Client: The target is human histone acetyltransferase HTATIP.

Target sequence: GSSGSSGGEIIEGCRLPVLRRNQDNEDEWPLAEILSVKDISGRKLFYVHYIDFNRRLDEWVTHERLDLKKIQFPKKEAKTPSGPSSG

Starting minibinder: PSAANERRARPIIRELGIDPEEFPELVELVMDTVRIHARRVDEEEARRGGGGDPAAAEREFHRWILRMLRPLIEELKPMLRAQRAARRRLQQQ

Computed backbone of the complex, before any changes:
């Protein structure tokens, strides 16, 4: 059933709105995909790709920029999710 | 990691002012970023069949990585320096 939620961990493949500032200095929340998760001495960082944006805009963000209420988890698949991002 | 990614990361580490002895964690962040971003750019070039100017693409790669990482690195340095200072005080006890 739908009770299989994984406890809300942010993992590679998740999609969610991410706060960014656009060219007009206005805040926007484009949908992005998590490509990598890293911890630097207790600081969690998320490498994100903004869906439909140029890949040159990919960046590391912290949890404050993530709209976790709208997180979309990756579809169920037979492959392992343990690798680094692969295109 | 590939030798090409290490070669790409070295000038970025230098331009960001990262002393590898003081900030090994930031060196690792740059290396990871280069690996992830280079793979995505290389995949895009393969999809188009190549044929771009490699030197210009490399300079664009370099500039984008610097622009993305510089504010993050400047935020992380004081945090890491504080942690190192705290460790140094404990070691002198």
């Amino acid at each position: 059933g739908s009770s299989g939620s994984s406890g809300g961990e942010i993992i590679e493949g998740c999609r969610l709105p991410v706060l960014r500032r656009n060219q007009d200095n206005e805040d926007e929340w484009p949908l992005a995909e998590i490509l990598s998760v890293k911890d630097i001495s207790g600081r969690k960082l998320f490498y994100v790709h903004y869906i439909d944006f140029n890949r040159r805009l990919d960046e590391w963000v912290t949890h404050e920029r993530l709209d976790l209420k709208k997180i979309q988890f990756p579809k169920k698949e037979a492959k392992t999710p343990s690798g680094p991002s692969s295109g | 990691p590939s030798a090409a990614n290490e070669r790409r990361a070295r000038p970025i580490i230098r331009e960001l002012g990262i002393d590898p002895e003081e900030f090994p964690e930031l060196v690792e962040l740059v290396m990871d970023t280069v690996r992830i971003h280079a793979r995505r750019v290389d995949e895009e070039e393969a999809r188009r069949g190549g044929g771009g100017d490699p030197a210009a693409a490399e300079r664009e790669f370099h500039r984008w990585i610097l622009r993305m990482l510089r504010p993050l690195i400047e935020e992380l340095k004081p945090m890491l320096r504080a942690q190192r200072a705290a460790r140094r005080r404990l070691q002198q006890q």

Consultant: All structures and effects here are computed predictions, and none has been confirmed by experiment.

Client: What does L29A, in the binder's second helix, do?

Consultant: The mutant is predicted to bind worse. L29 nestles against the target's K38, I40, L45 and W60, whereas alanine only grazes K38 and I40. A methyl group is probably too short to cover this largely hydrophobic patch.

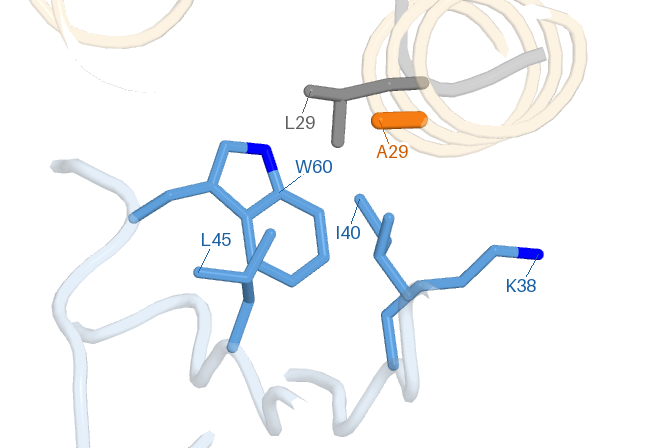
L29A is shown with the old side chain gray, the new one orange, and target K38, I40, L45 and W60 blue. Only one of the repeated predictions is pictured each time, with dashes for its possible hydrogen bonds; some don't hold up in repeat predictions, and the text doesn't count them.

Client: And E43D, further along that helix?

Consultant: It ranks about the same, so the parent sequence, the best design so far, stays. Neither acid holds a lasting contact with the target. Elsewhere, binder D32 trades its salt bridge to target K38 for a hydrogen bond to target S36.

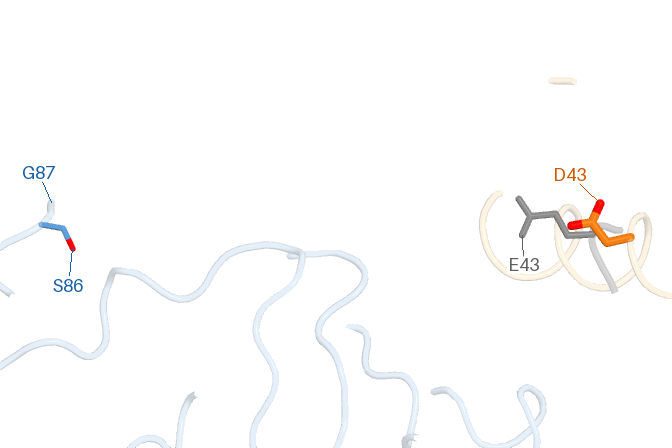
E43D is shown with target S86 and G87.

Client: What about L69W with E75D, in helix 3?

Consultant: Predicted affinity falls sharply. In the parent sequence, L69 brushes target W60 and E75 forms a salt bridge with target R43. The mutant cannot be placed reliably on the target. Tryptophan's bulk may be responsible, but this pair alone cannot establish that.

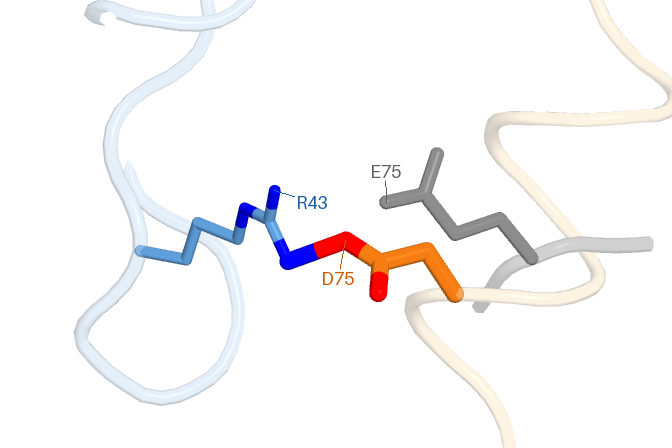
E75D is shown with target R43.

Client: How do D32Q in helix 2 and Q83E in helix 3 fare?

Consultant: Predicted affinity is essentially unchanged. Q32 gives up the salt bridge to target K38, instead hydrogen bonding to target S36 and resting against W60. Binder E28 now pairs with that lysine, perhaps compensating. E83, like the glutamine it replaces, hydrogen bonds to target S41.

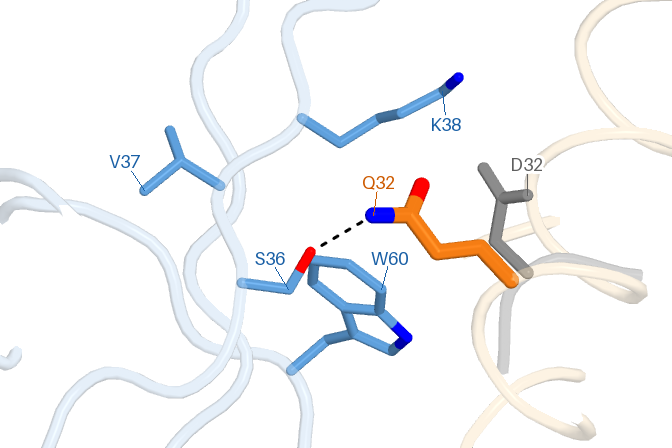
D32Q appears with target S36, K38 and W60.

Client: What happens with L72Y and L76R in helix 3?

Consultant: The calculation disfavors them. Position 72 shifts from the target's L45 and W60 to I40 and L45. L76 lay against target R43, and arginine puts a like charge there, while binder E75 and M79 lose their contacts with it. Repulsion and altered packing could both contribute.

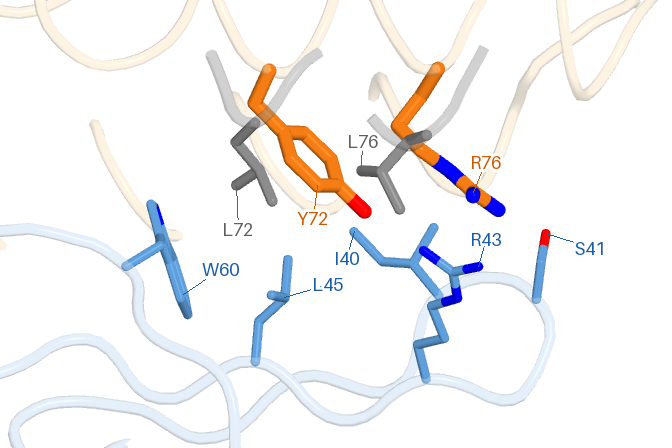
L72Y and L76R appear with target I40, R43, L45 and W60.

Client: And T33F, in helix 2?

Consultant: This mutant ranks far worse. T33 hydrogen bonds to target W60, and with phenylalanine no dependable bound arrangement emerges. The ring lacks threonine's hydroxyl and probably needs more room than the site offers.

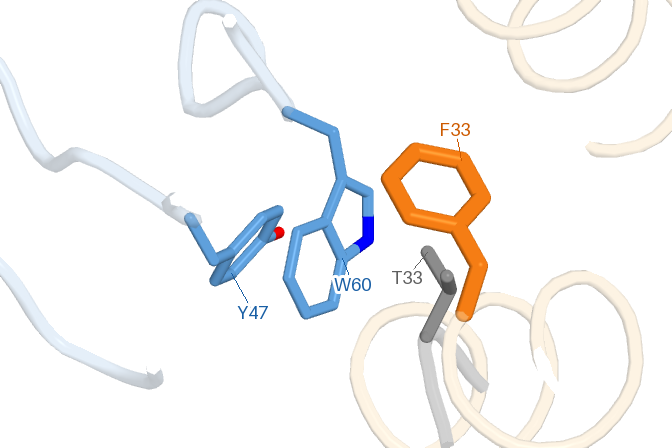
T33F is shown with target Y47 and W60.

Client: What about W64N with E75D, both in helix 3?

Consultant: The mutant is predicted to bind better and becomes the parent sequence. W64 leaned on target R56, which asparagine only skims. D75 keeps the salt bridge to target R43, and binder E28 gains one to target K38. That pairing may help, though neither mutation can be credited separately.

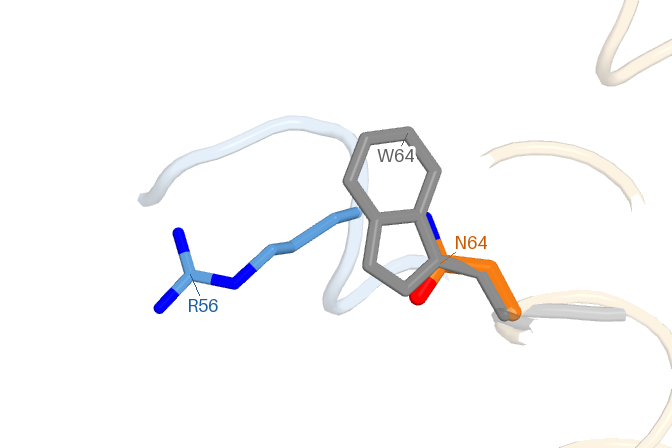
W64N is shown with target R56.

Client: How do L29I and D32Y in helix 2 compare with that?

Consultant: They are predicted to bind much more weakly. I29 retains the target's K38, L45 and W60 but loses I40. Y32 hydrogen bonds to target S36 and lies against S36, K38 and W60, sacrificing the K38 salt bridge. Binder R40 also stops packing against target H49. The added aromatic surface apparently cannot offset these losses.

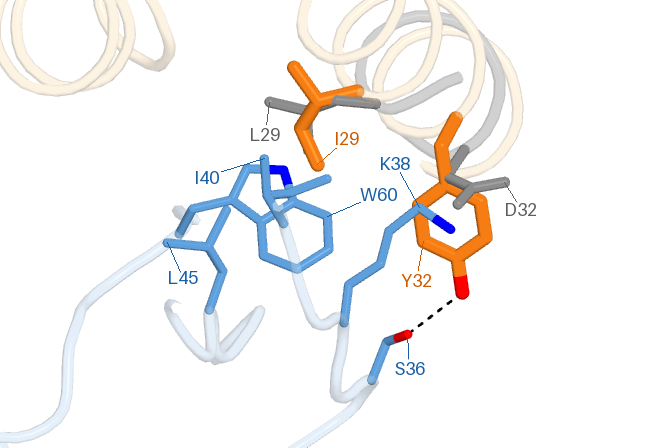
L29I and D32Y appear with target S36, K38, I40, L45 and W60.

Client: And L76V with Q83T, in helix 3?

Consultant: Predicted affinity falls. L76 lightly touched the target's I40, R43 and L45, and Q83 hydrogen bonded to target S41, including its backbone. Neither replacement keeps a stable contact, so together they may leave this edge of the interface out of reach.

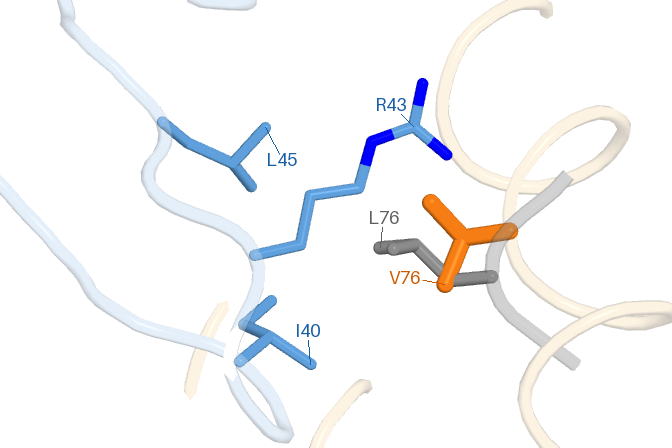
L76V is shown with target I40, R43 and L45.

Client: What do E28D and H37Q do in helix 2?

Consultant: Predicted affinity rises, and both join the parent sequence. H37 only skimmed the target's Y47, R55 and R56, whereas Q37 hydrogen bonds to Y47. Binder R40 also no longer sits near the like charge of target R55. D28 loses the salt bridge to target K38, so glutamine seems the likelier contributor, although the pair does not isolate it.

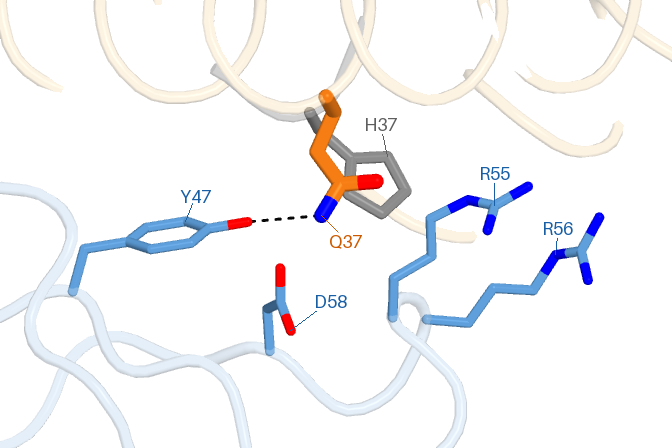
H37Q appears with target Y47, R55, R56 and D58.

Client: What about Q37M at that same position?

Consultant: It ranks worse. Methionine loses the hydrogen bond to target Y47 and hardly reaches it, and binder M68 comes away from target D58. Since methionine is similar in length to glutamine, the polar amide seems to be what matters.

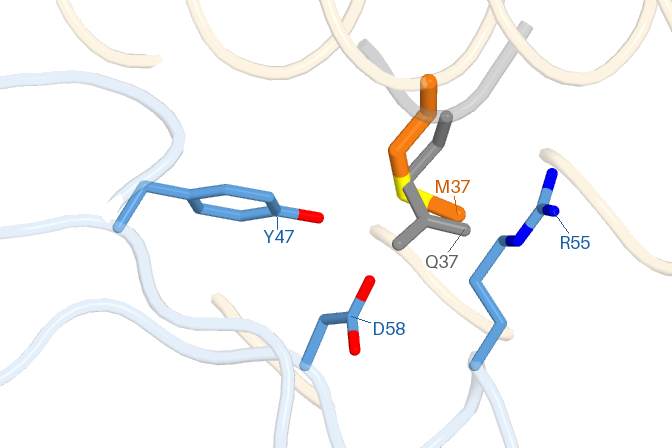
Q37M is shown with target Y47, R55 and D58.

Client: And L69F alone, in helix 3?

Consultant: The mutant is predicted to bind more weakly. Both side chains merely graze target W60. Binder T33 gains contact with target Y47, but binder M68 and L72 lose target D58 and L45, respectively. The ring may disturb its neighbors' fit.

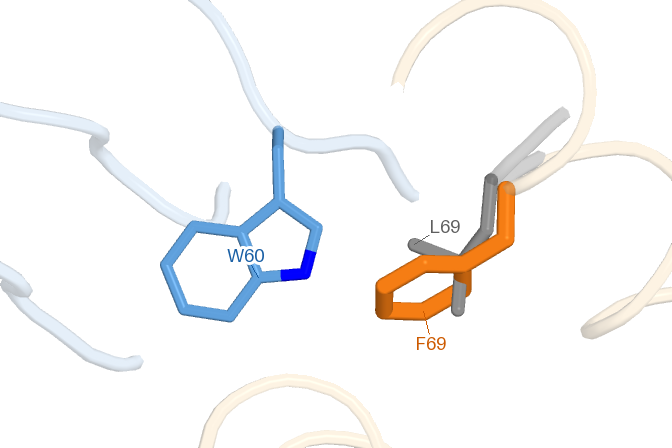
L69F is shown with target W60.

Client: What if L69F comes with D28N in helix 2?

Consultant: That pair is strongly disfavored by the calculation. N28, like aspartate, only brushes target K38. F69 now settles against target W60, but binder M68 again loses target D58, and binder D75 loses its salt bridge to target R43. The drop exceeds that of L69F alone, suggesting that removing the negative charge near K38 adds a cost.

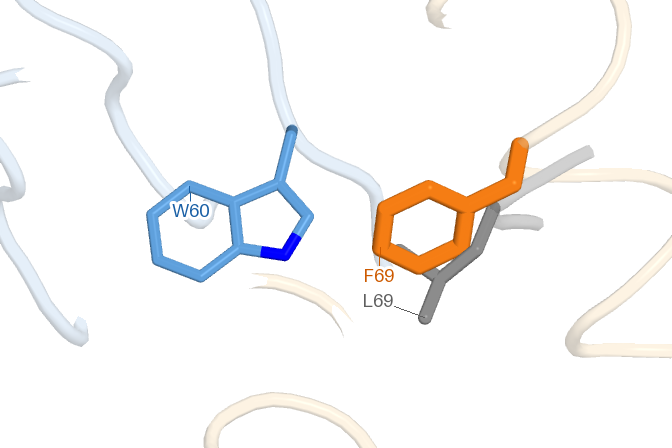
L69F in the double mutant appears with target W60.

Client: How does E44Q in helix 2 fare?

Consultant: It ranks level with the parent sequence and is not kept. The salt bridge to target R55 disappears, while binder Q37 gains a hydrogen bond to that arginine's backbone. These may balance, or the bridge may simply be worth little.

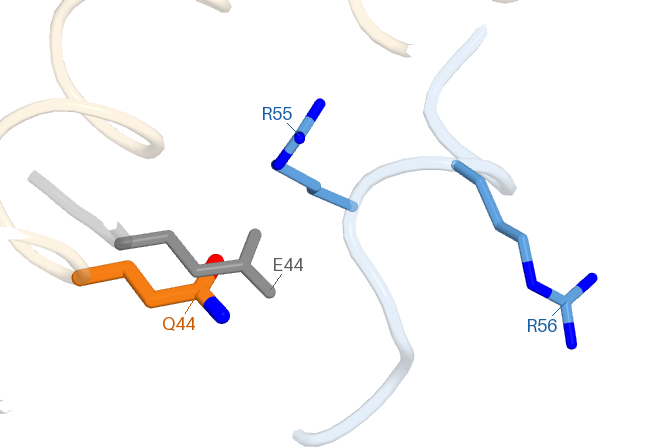
E44Q is shown with target R55 and R56.

Client: And P78A, in helix 3?

Consultant: This mutant is predicted to bind more tightly and becomes the parent sequence. Neither residue has a lasting target contact, but binder V41 now meets target R55, and binder M79 meets target I40. Proline interrupts a helix's backbone hydrogen bonds, so alanine may allow a more regular helix that seats better.

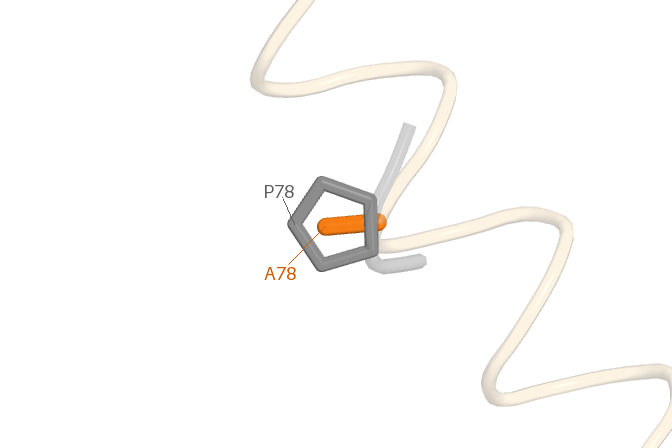
P78A is shown with no target residue near enough to draw.

Client: What about E25D with L29M, in helix 2?

Consultant: Predicted affinity hardly moves, and the parent sequence stays. Either acid at 25 just grazes target I40. M29 keeps contact with target W60 while giving up I40 and L45, which hints that W60 is this position's most important partner.

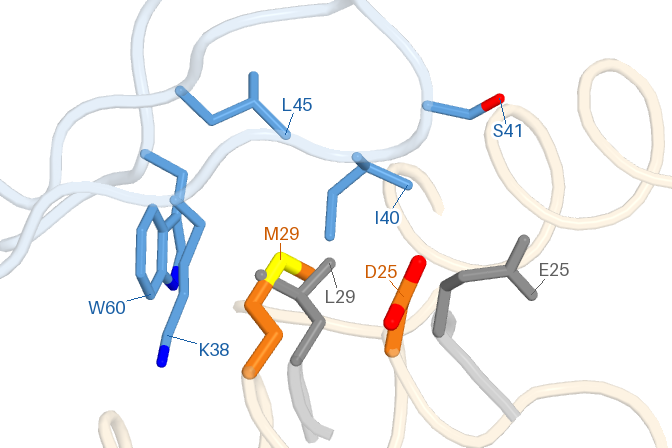
L29M and E25D appear with target K38, I40, L45 and W60.

Client: What do I36E in helix 2 and D75G in helix 3 do?

Consultant: The mutant is predicted to bind far worse. I36 covered the target's L35 and Y47, but glutamate keeps only Y47, and glycine loses the salt bridge to target R43. Binder D32, Q37 and R40 lose hydrogen bonds too, although R40 gains a salt bridge to target D58. Charge on a hydrophobic patch and a helix loosened by glycine are both plausible causes.

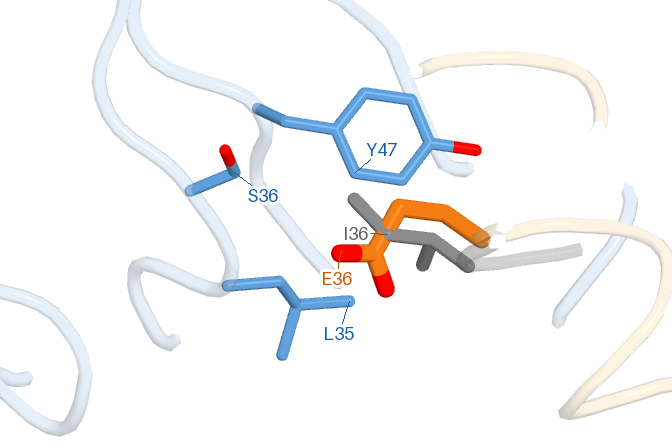
I36E is shown with target L35, S36 and Y47.

Client: And Q37I in helix 2 with L69N in helix 3?

Consultant: Together they rank worse. In this parent sequence, Q37 hydrogen bonds to the target's Y47, R55 and D58, which isoleucine's side chain cannot do. N69 skims target E59 and, as leucine did, W60. Among other shifts, binder R40 loses its hydrogen bond to target H49 and approaches the like charge of R55. The lost polar contacts probably matter, though asparagine may share the blame.

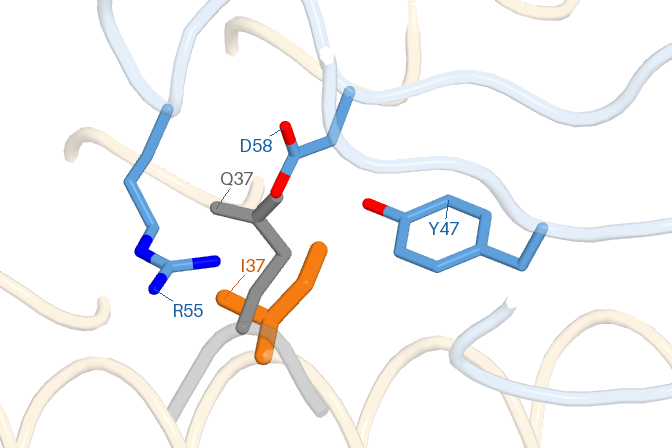
Q37I appears with target Y47, R55 and D58.

Client: How about M68H with L76V, in helix 3?

Consultant: The calculation shows no clear preference, so neither is kept. M68 lay against the target's Y47, D58 and E59. Histidine keeps the Y47 and D58 contacts and hydrogen bonds to Y47 and the backbone of target R55 and R56. Position 76 moves from target L45 to I40, and binder L72 also loses L45. Polar gains may cancel packing losses.

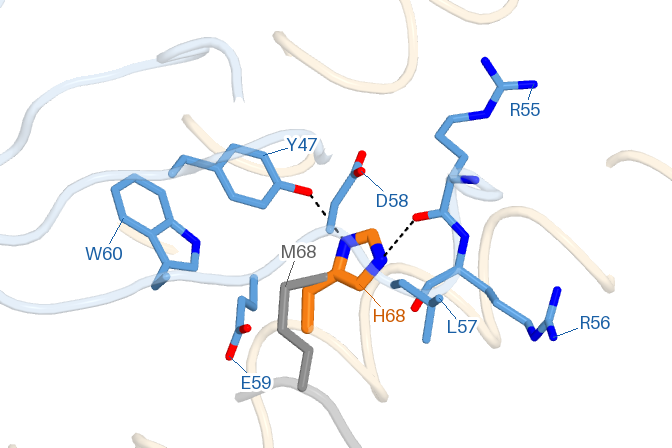
M68H is shown with target Y47, R55, R56, D58 and E59.

Client: Which design is best overall?

Consultant: The one carrying E28D, H37Q, W64N, E75D and P78A. It ranks far better than the start, and its interface is predicted with confidence.

Final sequence: PSAANERRARPIIRELGIDPEEFPELVDLVMDTVRIQARRVDEEEARRGGGGDPAAAEREFHRNILRMLRPLIEDLKAMLRAQRAARRRLQQQ

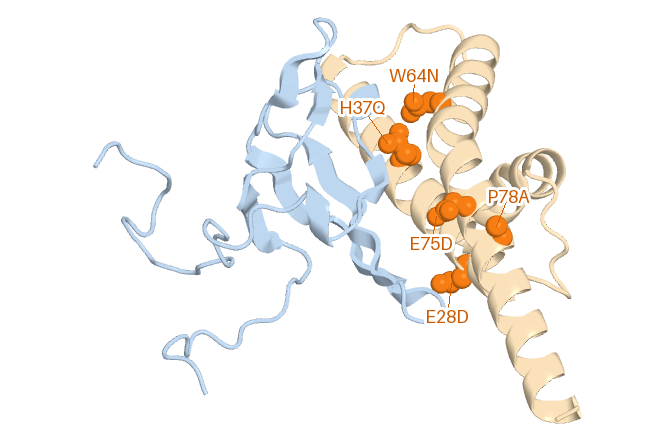
The final complex shows the target in pale blue and the binder in pale orange, with mutated side chains as orange spheres.

Client: So what does this target want from a binder?

Consultant: The predictions favor two helices presenting a nonpolar center. Binder L29 and L72 cover target L45 and W60, binder I36 covers target L35 and Y47, and binder M68, L76 and M79 extend the packing. Beside these, they favor a small hydroxyl side chain at binder position 33 for target W60, and glutamine at 37 for target Y47, R55 and D58.

Around the rim, the favored design pairs its D28 and D75 with target K38 and R43, while its D32, R40 and Q83 hydrogen bond to target S36, H49 and S41, respectively. The charge at binder position 44 appears dispensable, and alanine is preferred to proline at 78.

The predictions disfavor alanine at binder position 29, aromatic rings at 33 or 69, and nonpolar side chains at 37. On the less certain evidence of paired mutations, they also argue against tyrosine at 32, glutamate at 36, removing the acids at 28 or 75, and placing a positive charge beside target R43.